User: The target is a bacterial transcription activator effector binding domain-containing protein, and the binder is an 80-residue minibinder.

Target sequence: MPYKATIVDLPDLRLMVSRASEFPGGLKAAWDGLESRLSSLKGRKFYGVSRYEGSQVAYFTGVEPLSDEEVTALGLPTMMVKGGKHARAKLLDWPNHTDKIGQIFGELTRDFPMDPTGWALEYYRSQSELHLLMPLAGPKA

Starting design: MSLWMAIIELLSALLVFYIMLYMFLRPYFLAQGMSEEEADEEIEEIAEEIEEYFEEAVEYILEEEEEEGSGEEWDSDESN

Folding the sequences together gives this model.
Amino acid sequence: MPYKATIVDLPDLRLMVSRASEFPGGLKAAWDGLESRLSSLKGRKFYGVSRYEGSQVAYFTGVEPLSDEEVTALGLPTMMVKGGKHARAKLLDWPNHTDKIGQIFGELTRDFPMDPTGWALEYYRSQSELHLLMPLAGPKA
Amino acid sequence: MSLWMAIIELLSALLVFYIMLYMFLRPYFLAQGMSEEEADEEIEEIAEEIEEYFEEAVEYILEEEEEEGSGEEWDSDESN
């Protein structure tokens, strides 16, 4: 599986979201709920957004809106994920290399200074291309 | 629910488990006095159990897709 870790500077990201009521038991309902509001999945950019909040995992399923008009028409909650420096791993052909994800994740999180207070992103760019975007620790806080 | 959304549901759970293992549990082990080698060994053991479950779930989903894609299997679906 091709794996390239780079540092990228992301812009702020607006998503239409569905919050999982719990982790992991609420993930199915959150993904199903988001998917059911869309007329088509074709060409859509899906995100998983997660952060540990002391005693629980906060998880949002998300999709990048096609336009401001879509946000208004669907009336879904929106979330602004702060941009900034992230470590990015592109996982190409990931359905055929699922046994290697743990190794790559371990290397990524050991090689880069992670910010545990930021949002981790799973960007499902296509059926075969997944980006892991892990927030990096800032200069200070 | 499409095949991709079903796999994304499973993969998202797996990825968050990795986040918890490496960003929180590993630092916790190190803070308790474990060496990096000891901490990595414990994390790998936990990860292997989760990975086995994930692989089984993906295989199950893919087997269902193959059954639905077979024209010769149409009658067996109707029987139940």

How does the design sit?

Expert: Its first helix lies along a largely hydrophobic surface, running from the target's W31, W94 and Y124, past F23 and F105, to Y52 and P116. Its second helix touches the target around T98. All structures and outcomes here are computed, not measured in experiments.

User: The binder's S12 rests against the target's W31 and hydrogen-bonds to it. Suppose S12W were present. Would this be a poorer binder?

Expert: Yes, a poorer one is predicted, with no reliable placement on the target. Tryptophan is probably too bulky for a spot that fits serine.

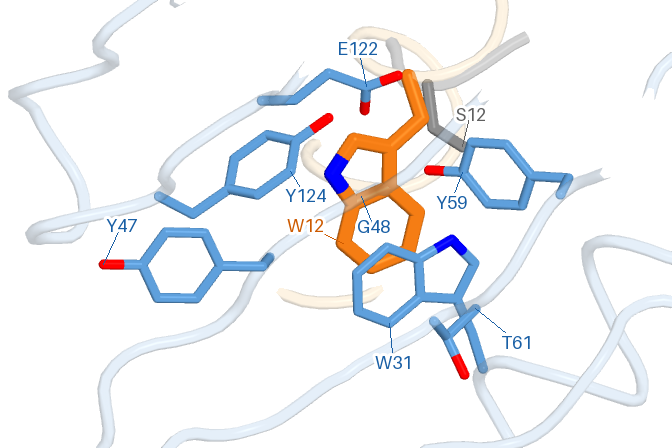
S12W overlaid on the parent's pose near the target's W31, Y59 and Y124, with the old side chain gray, the new one orange and target residues blue. In every panel, a dashed line is a polar contact in that particular model; only those that persist from model to model count as bonds in the text.

User: The binder's R26 lies near a like charge, the target's R110. Does R26Q impair binding?

Expert: Yes, predicted binding is impaired, and the variant has no dependable pose. Removing a repulsion would normally help, so the contacts don't explain this.

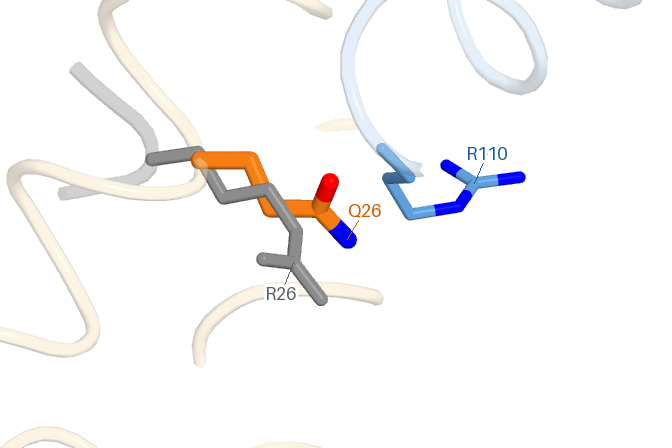
R26Q overlaid on the parent's pose, with the target's R110.

User: The binder's I8 packs against the target's W31 and Y124. Does I8A favour binding or disfavour it?

Expert: The prediction disfavours it, and the binding mode becomes uncertain. Alanine likely leaves a hollow between aromatic rings that isoleucine fills.

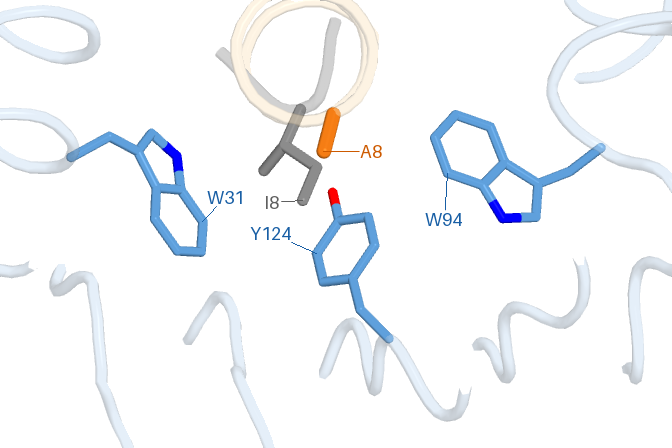
I8A with the target's W31, W94 and Y124.

User: The binder's M1 only grazes the target's K28, D32 and E35. How would you describe the impact of M1R?

Expert: Negligible, by prediction, so the starting design remains the parent sequence. Arginine forms salt bridges with D32 and E35 but approaches the positive K28, and these effects may cancel.

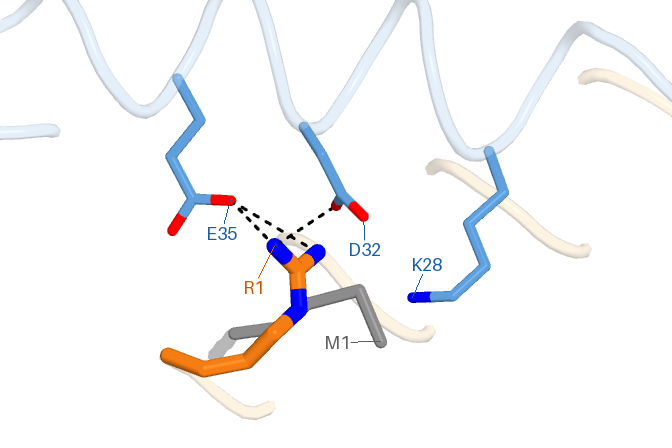
M1R with the target's K28, D32 and E35.

User: The binder's E9 lies against the target's K28 and W31. True or false: E9Y weakens binding.

Expert: False, it is predicted to strengthen binding, and this variant becomes the parent sequence. Tyrosine keeps both neighbours and reaches the target's L27, while the binder's M1 settles against K28 and its S2 hydrogen-bonds to E35. A ring probably covers this nonpolar patch better than a carboxylate does.

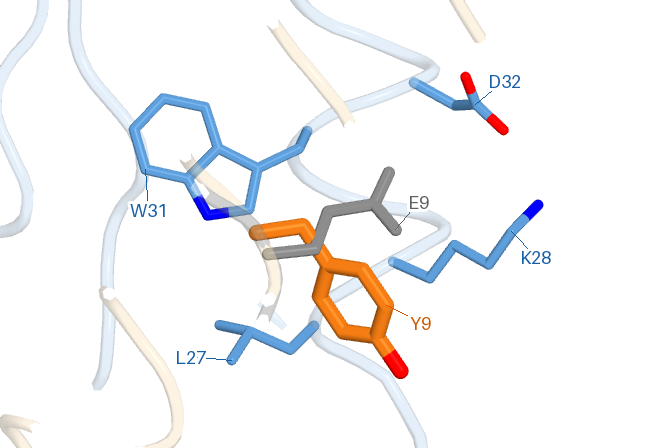
E9Y with the target's L27, K28, W31 and D32.

User: The binder's L15 touches the target's E122 and L130. Would L15Y make it a poorer binder?

Expert: Yes, a poorer one in the model. Tyrosine meets the target's F105, A120, E122 and L132, but the binder's S12 stops packing against W31 and its W4 leaves S126. The large ring may nudge the helix out of place, despite new contacts elsewhere.

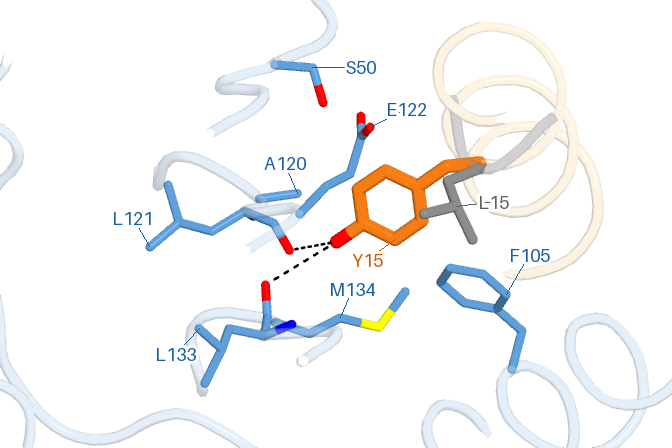
L15Y with the target's F105, A120, E122 and M134.

User: In the parent sequence, S12 hydrogen-bonds to the target's W31, touches Y59, and bonds through its backbone to Y124. Does S12A impair binding?

Expert: Yes, it is expected to. Alanine keeps only the Y59 contact, and the binder's M1 loses W31. Together with S12W, this suggests the site needs both small size and a hydroxyl.

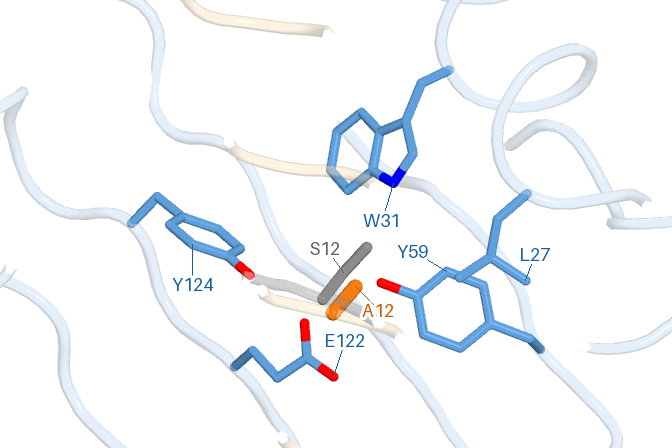
S12A with the target's W31, Y59, E122 and Y124.

User: The binder's S2 hydrogen-bonds to the target's E35 through side chain and backbone. Is S2L favourable or unfavourable?

Expert: Unfavourable, as modelled. Leucine trades those bonds for contact with the target's L41, and the binder's M1 comes away from K28, W31 and D32. Although the binder's W4 and S12 gain contacts, serine seems to be needed to pin down this end of the chain.

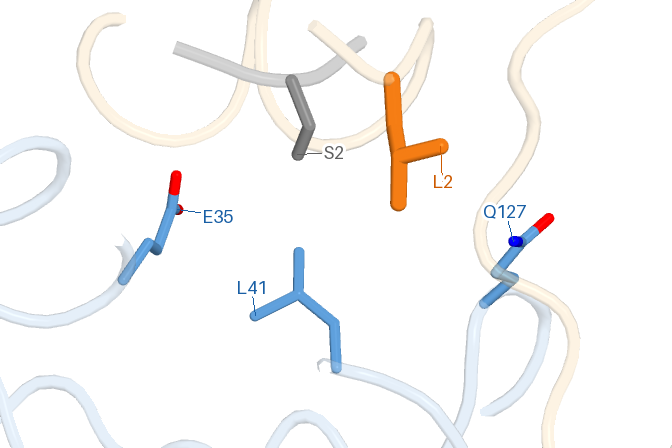
S2L with the target's E35, L41 and Q127.

User: The binder's Y22 lies over the target's F105 and G106. What is the impact of Y22K?

Expert: Strongly negative in the prediction, with no trustworthy pose left. Glycine exposes a flat stretch of helix that suits a ring. Lysine probably covers it poorly, and may also bring positive charge near the target's R110.

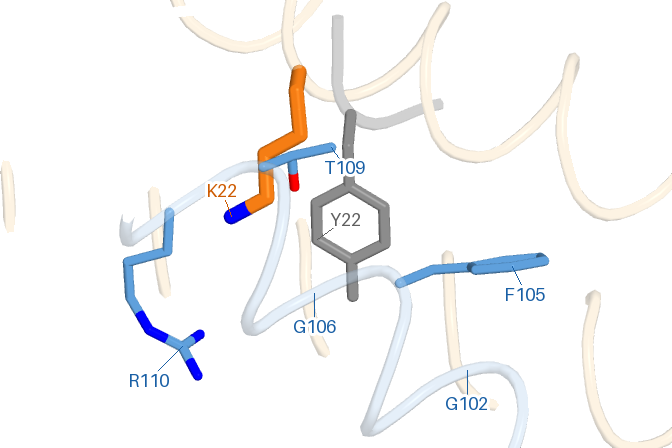
Y22K with the target's F105, G106, T109 and R110.

User: The binder's L11 contacts the target's W94, Y124 and L130. True or false: L11V makes a weaker binder.

Expert: False, the computed binding is stronger, and L11V joins E9Y in the parent sequence. Valine itself touches only W94, but the binder's W4 gains P95 and a hydrogen bond to Q127, and its I19 reaches M134. W4 gives up S126, and the binder's M5 gives up L41. The shorter side chain may let the whole helix seat better.

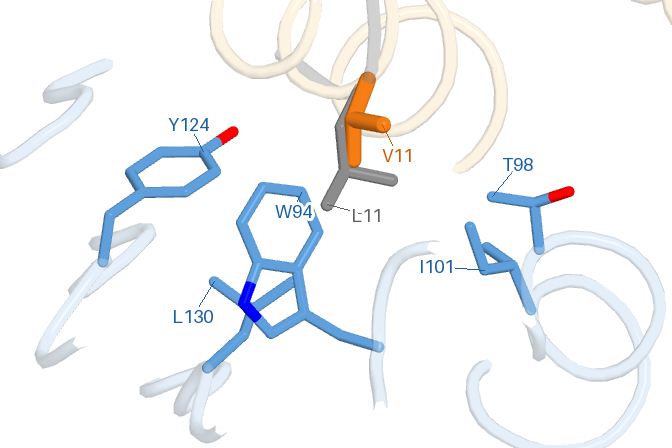
L11V with the target's W94, I101, Y124 and L130.

User: The binder's L15 now sits among the target's I101, F105, E122 and L132. Suppose L15I were present. Would binding be poorer?

Expert: No, it is predicted to be better, so L15I enters the parent sequence. Isoleucine has the same neighbours, and the binder's M20 loses the target's V57, so the contacts alone don't explain the gain. Its branched shape may fit more snugly, without tyrosine's bulk.

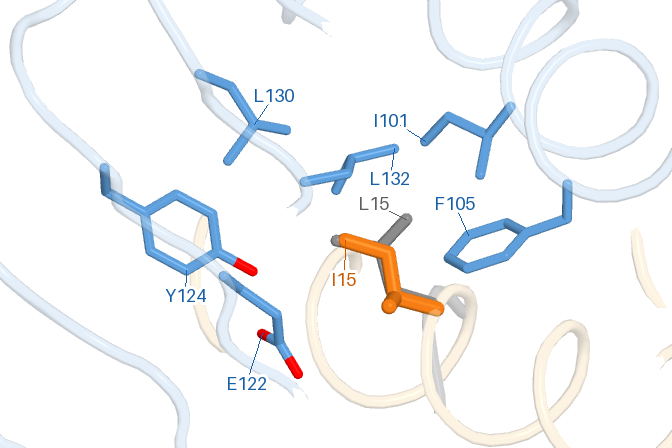
L15I with the target's I101, F105, E122 and L132.

User: The binder's L62, in the second helix, has no lasting contact with the target. Does L62I impair binding?

Expert: No, predicted binding is left intact, and the parent sequence stays. Isoleucine is likewise out of contact, so there is probably little for it to change.

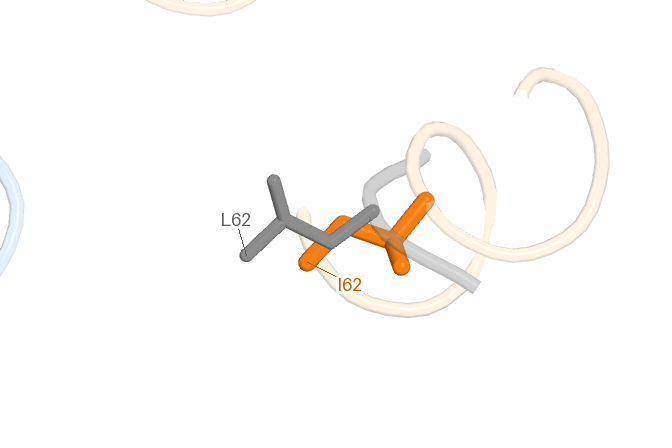
L62I, with no target residue near enough to draw.

User: The binder's F54 rests on the target's T98. Does F54L help binding or hinder it?

Expert: The model says it hinders. Leucine no longer holds that contact, and the binder's E55 ends up near the target's similarly charged D99. Shorter reach is a plausible cause.

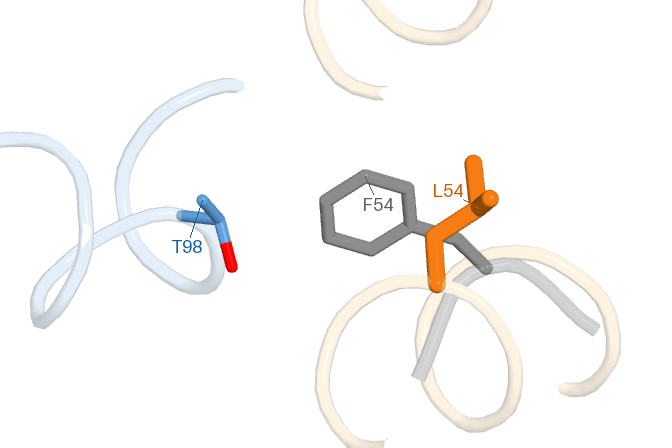
F54L with the target's T98.

User: The binder's Y18 covers the target's I101, G102 and F105. How would you describe the impact of Y18N?

Expert: Most likely negligible, going by the prediction, and it is not kept. Asparagine retains only F105, but the binder's L14 picks up I101 and its F17 meets P24, perhaps compensating. Here too F54 leaves T98 and E55 nears D99, so those shifts may not fully explain F54L.

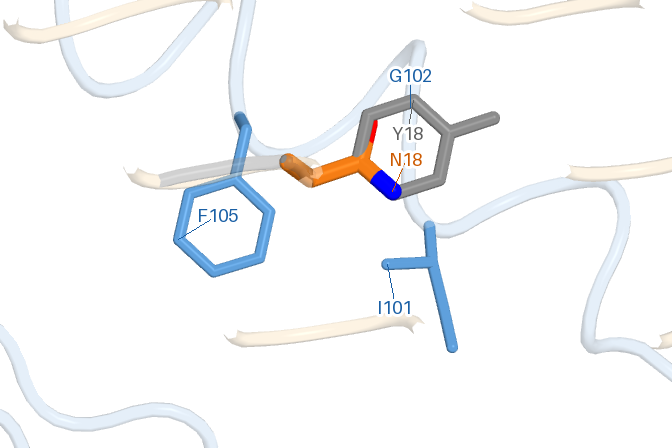
Y18N with the target's I101, G102 and F105.

User: S79, in the binder's tail, makes no steady contact. True or false: S79D weakens binding.

Expert: False, modelled binding barely shifts, and the parent sequence stands. Aspartate forms a salt bridge with the target's R125, but such a pair on a presumably mobile tail may be worth little.

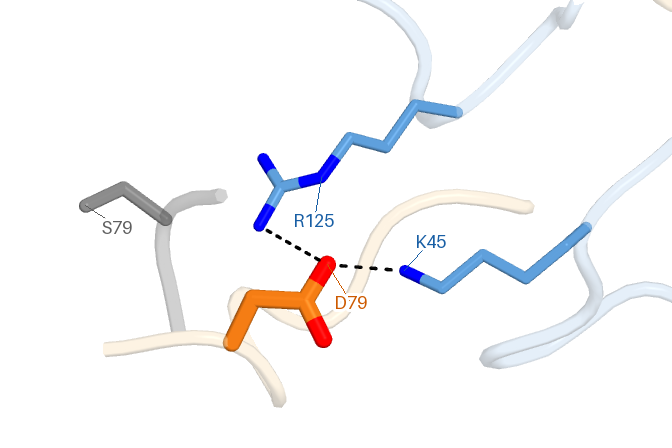
S79D near the target's K45 and R125, with the old binder overlaid on the new pose.

User: The binder's E72 touches the target's L41 and hydrogen-bonds to its backbone, close to the negative E35. Would E72Y give a poorer binder?

Expert: No, it is predicted to be about as good, and is not adopted. Tyrosine just brushes the target's E35, S39 and L41. Relief from the repulsion may offset the lost bond.

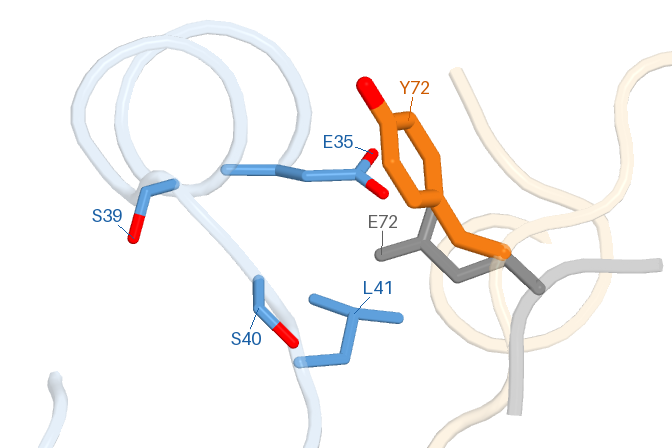
E72Y with the target's E35, S39, S40 and L41.

User: The binder's A13 touches the target's F23. Does A13V impair binding?

Expert: No, computed binding is much the same, so the parent sequence keeps alanine. Valine also reaches the target's P24 and L27, but this loop-side position seems to accept extra bulk without rewarding it.

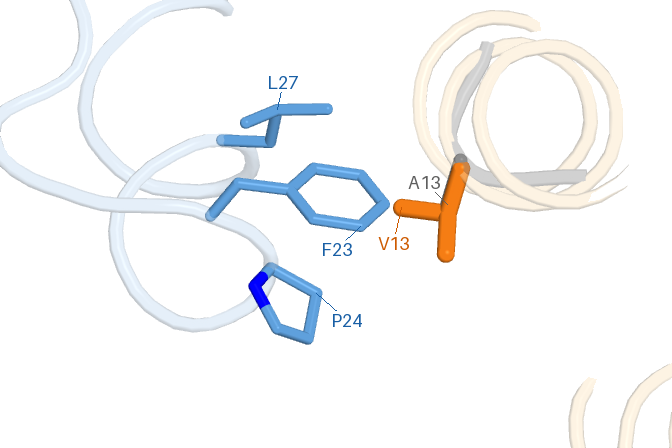
A13V with the target's F23, P24 and L27.

User: The binder's F17 only skims the target's F23. Does F17L favour binding or disfavour it?

Expert: Neither, the prediction suggests, and it is not carried forward. Leucine sits more fully against F23, but swapping hydrophobic residues at this margin apparently matters little.

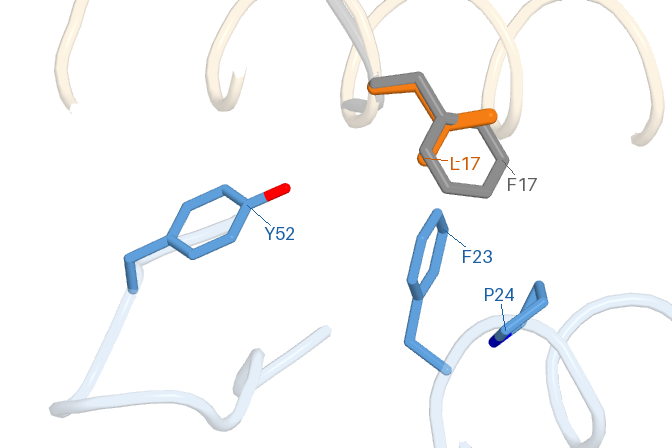
F17L with the target's F23, P24 and Y52.

User: Which design is best overall?

Expert: The one carrying E9Y, L11V and L15I. It is predicted to bind far better than the start, with a confidently modelled interface.

Final design: MSLWMAIIYLVSALIVFYIMLYMFLRPYFLAQGMSEEEADEEIEEIAEEIEEYFEEAVEYILEEEEEEGSGEEWDSDESN

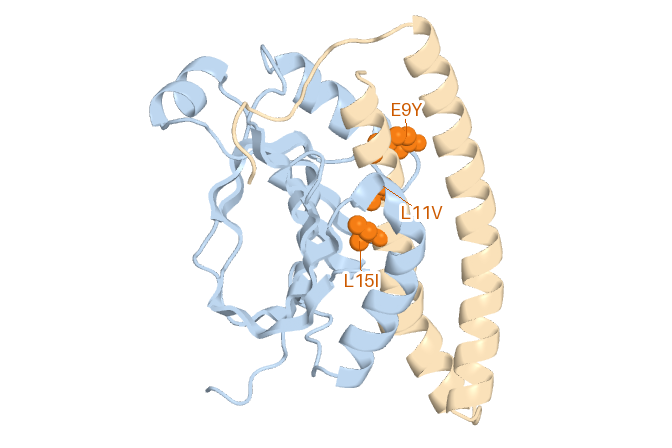
The final complex, with the target pale blue, the binder pale orange and side chains that differ from the start as orange spheres.

User: What does this target want from a binder?

Expert: The predictions favour a closely fitted, mostly hydrophobic first helix. They favour isoleucine at binder position 8 against the target's W31 and Y124, tyrosine at 9 over L27, K28 and W31, and tyrosine at 22 across F105 and G106. Between these, compact branched residues do best: valine at 11 beside W94, and isoleucine at 15 among I101, F105 and L132. Serines at 2 and 12 supply hydrogen bonds to E35 and W31. F54 and R26 are best retained, though the reasons are less clear. The binder's W4 and W74 also make broad contact around the target's W94 and Q127, but neither is tested by mutation.

The predictions argue against large rings at 12 or 15, alanine at 8 or 12, leucine at 2 and lysine at 22. Salt bridges at the chain ends, and the substitutions tried at 13, 17, 18, 62 and 72, make little predicted difference.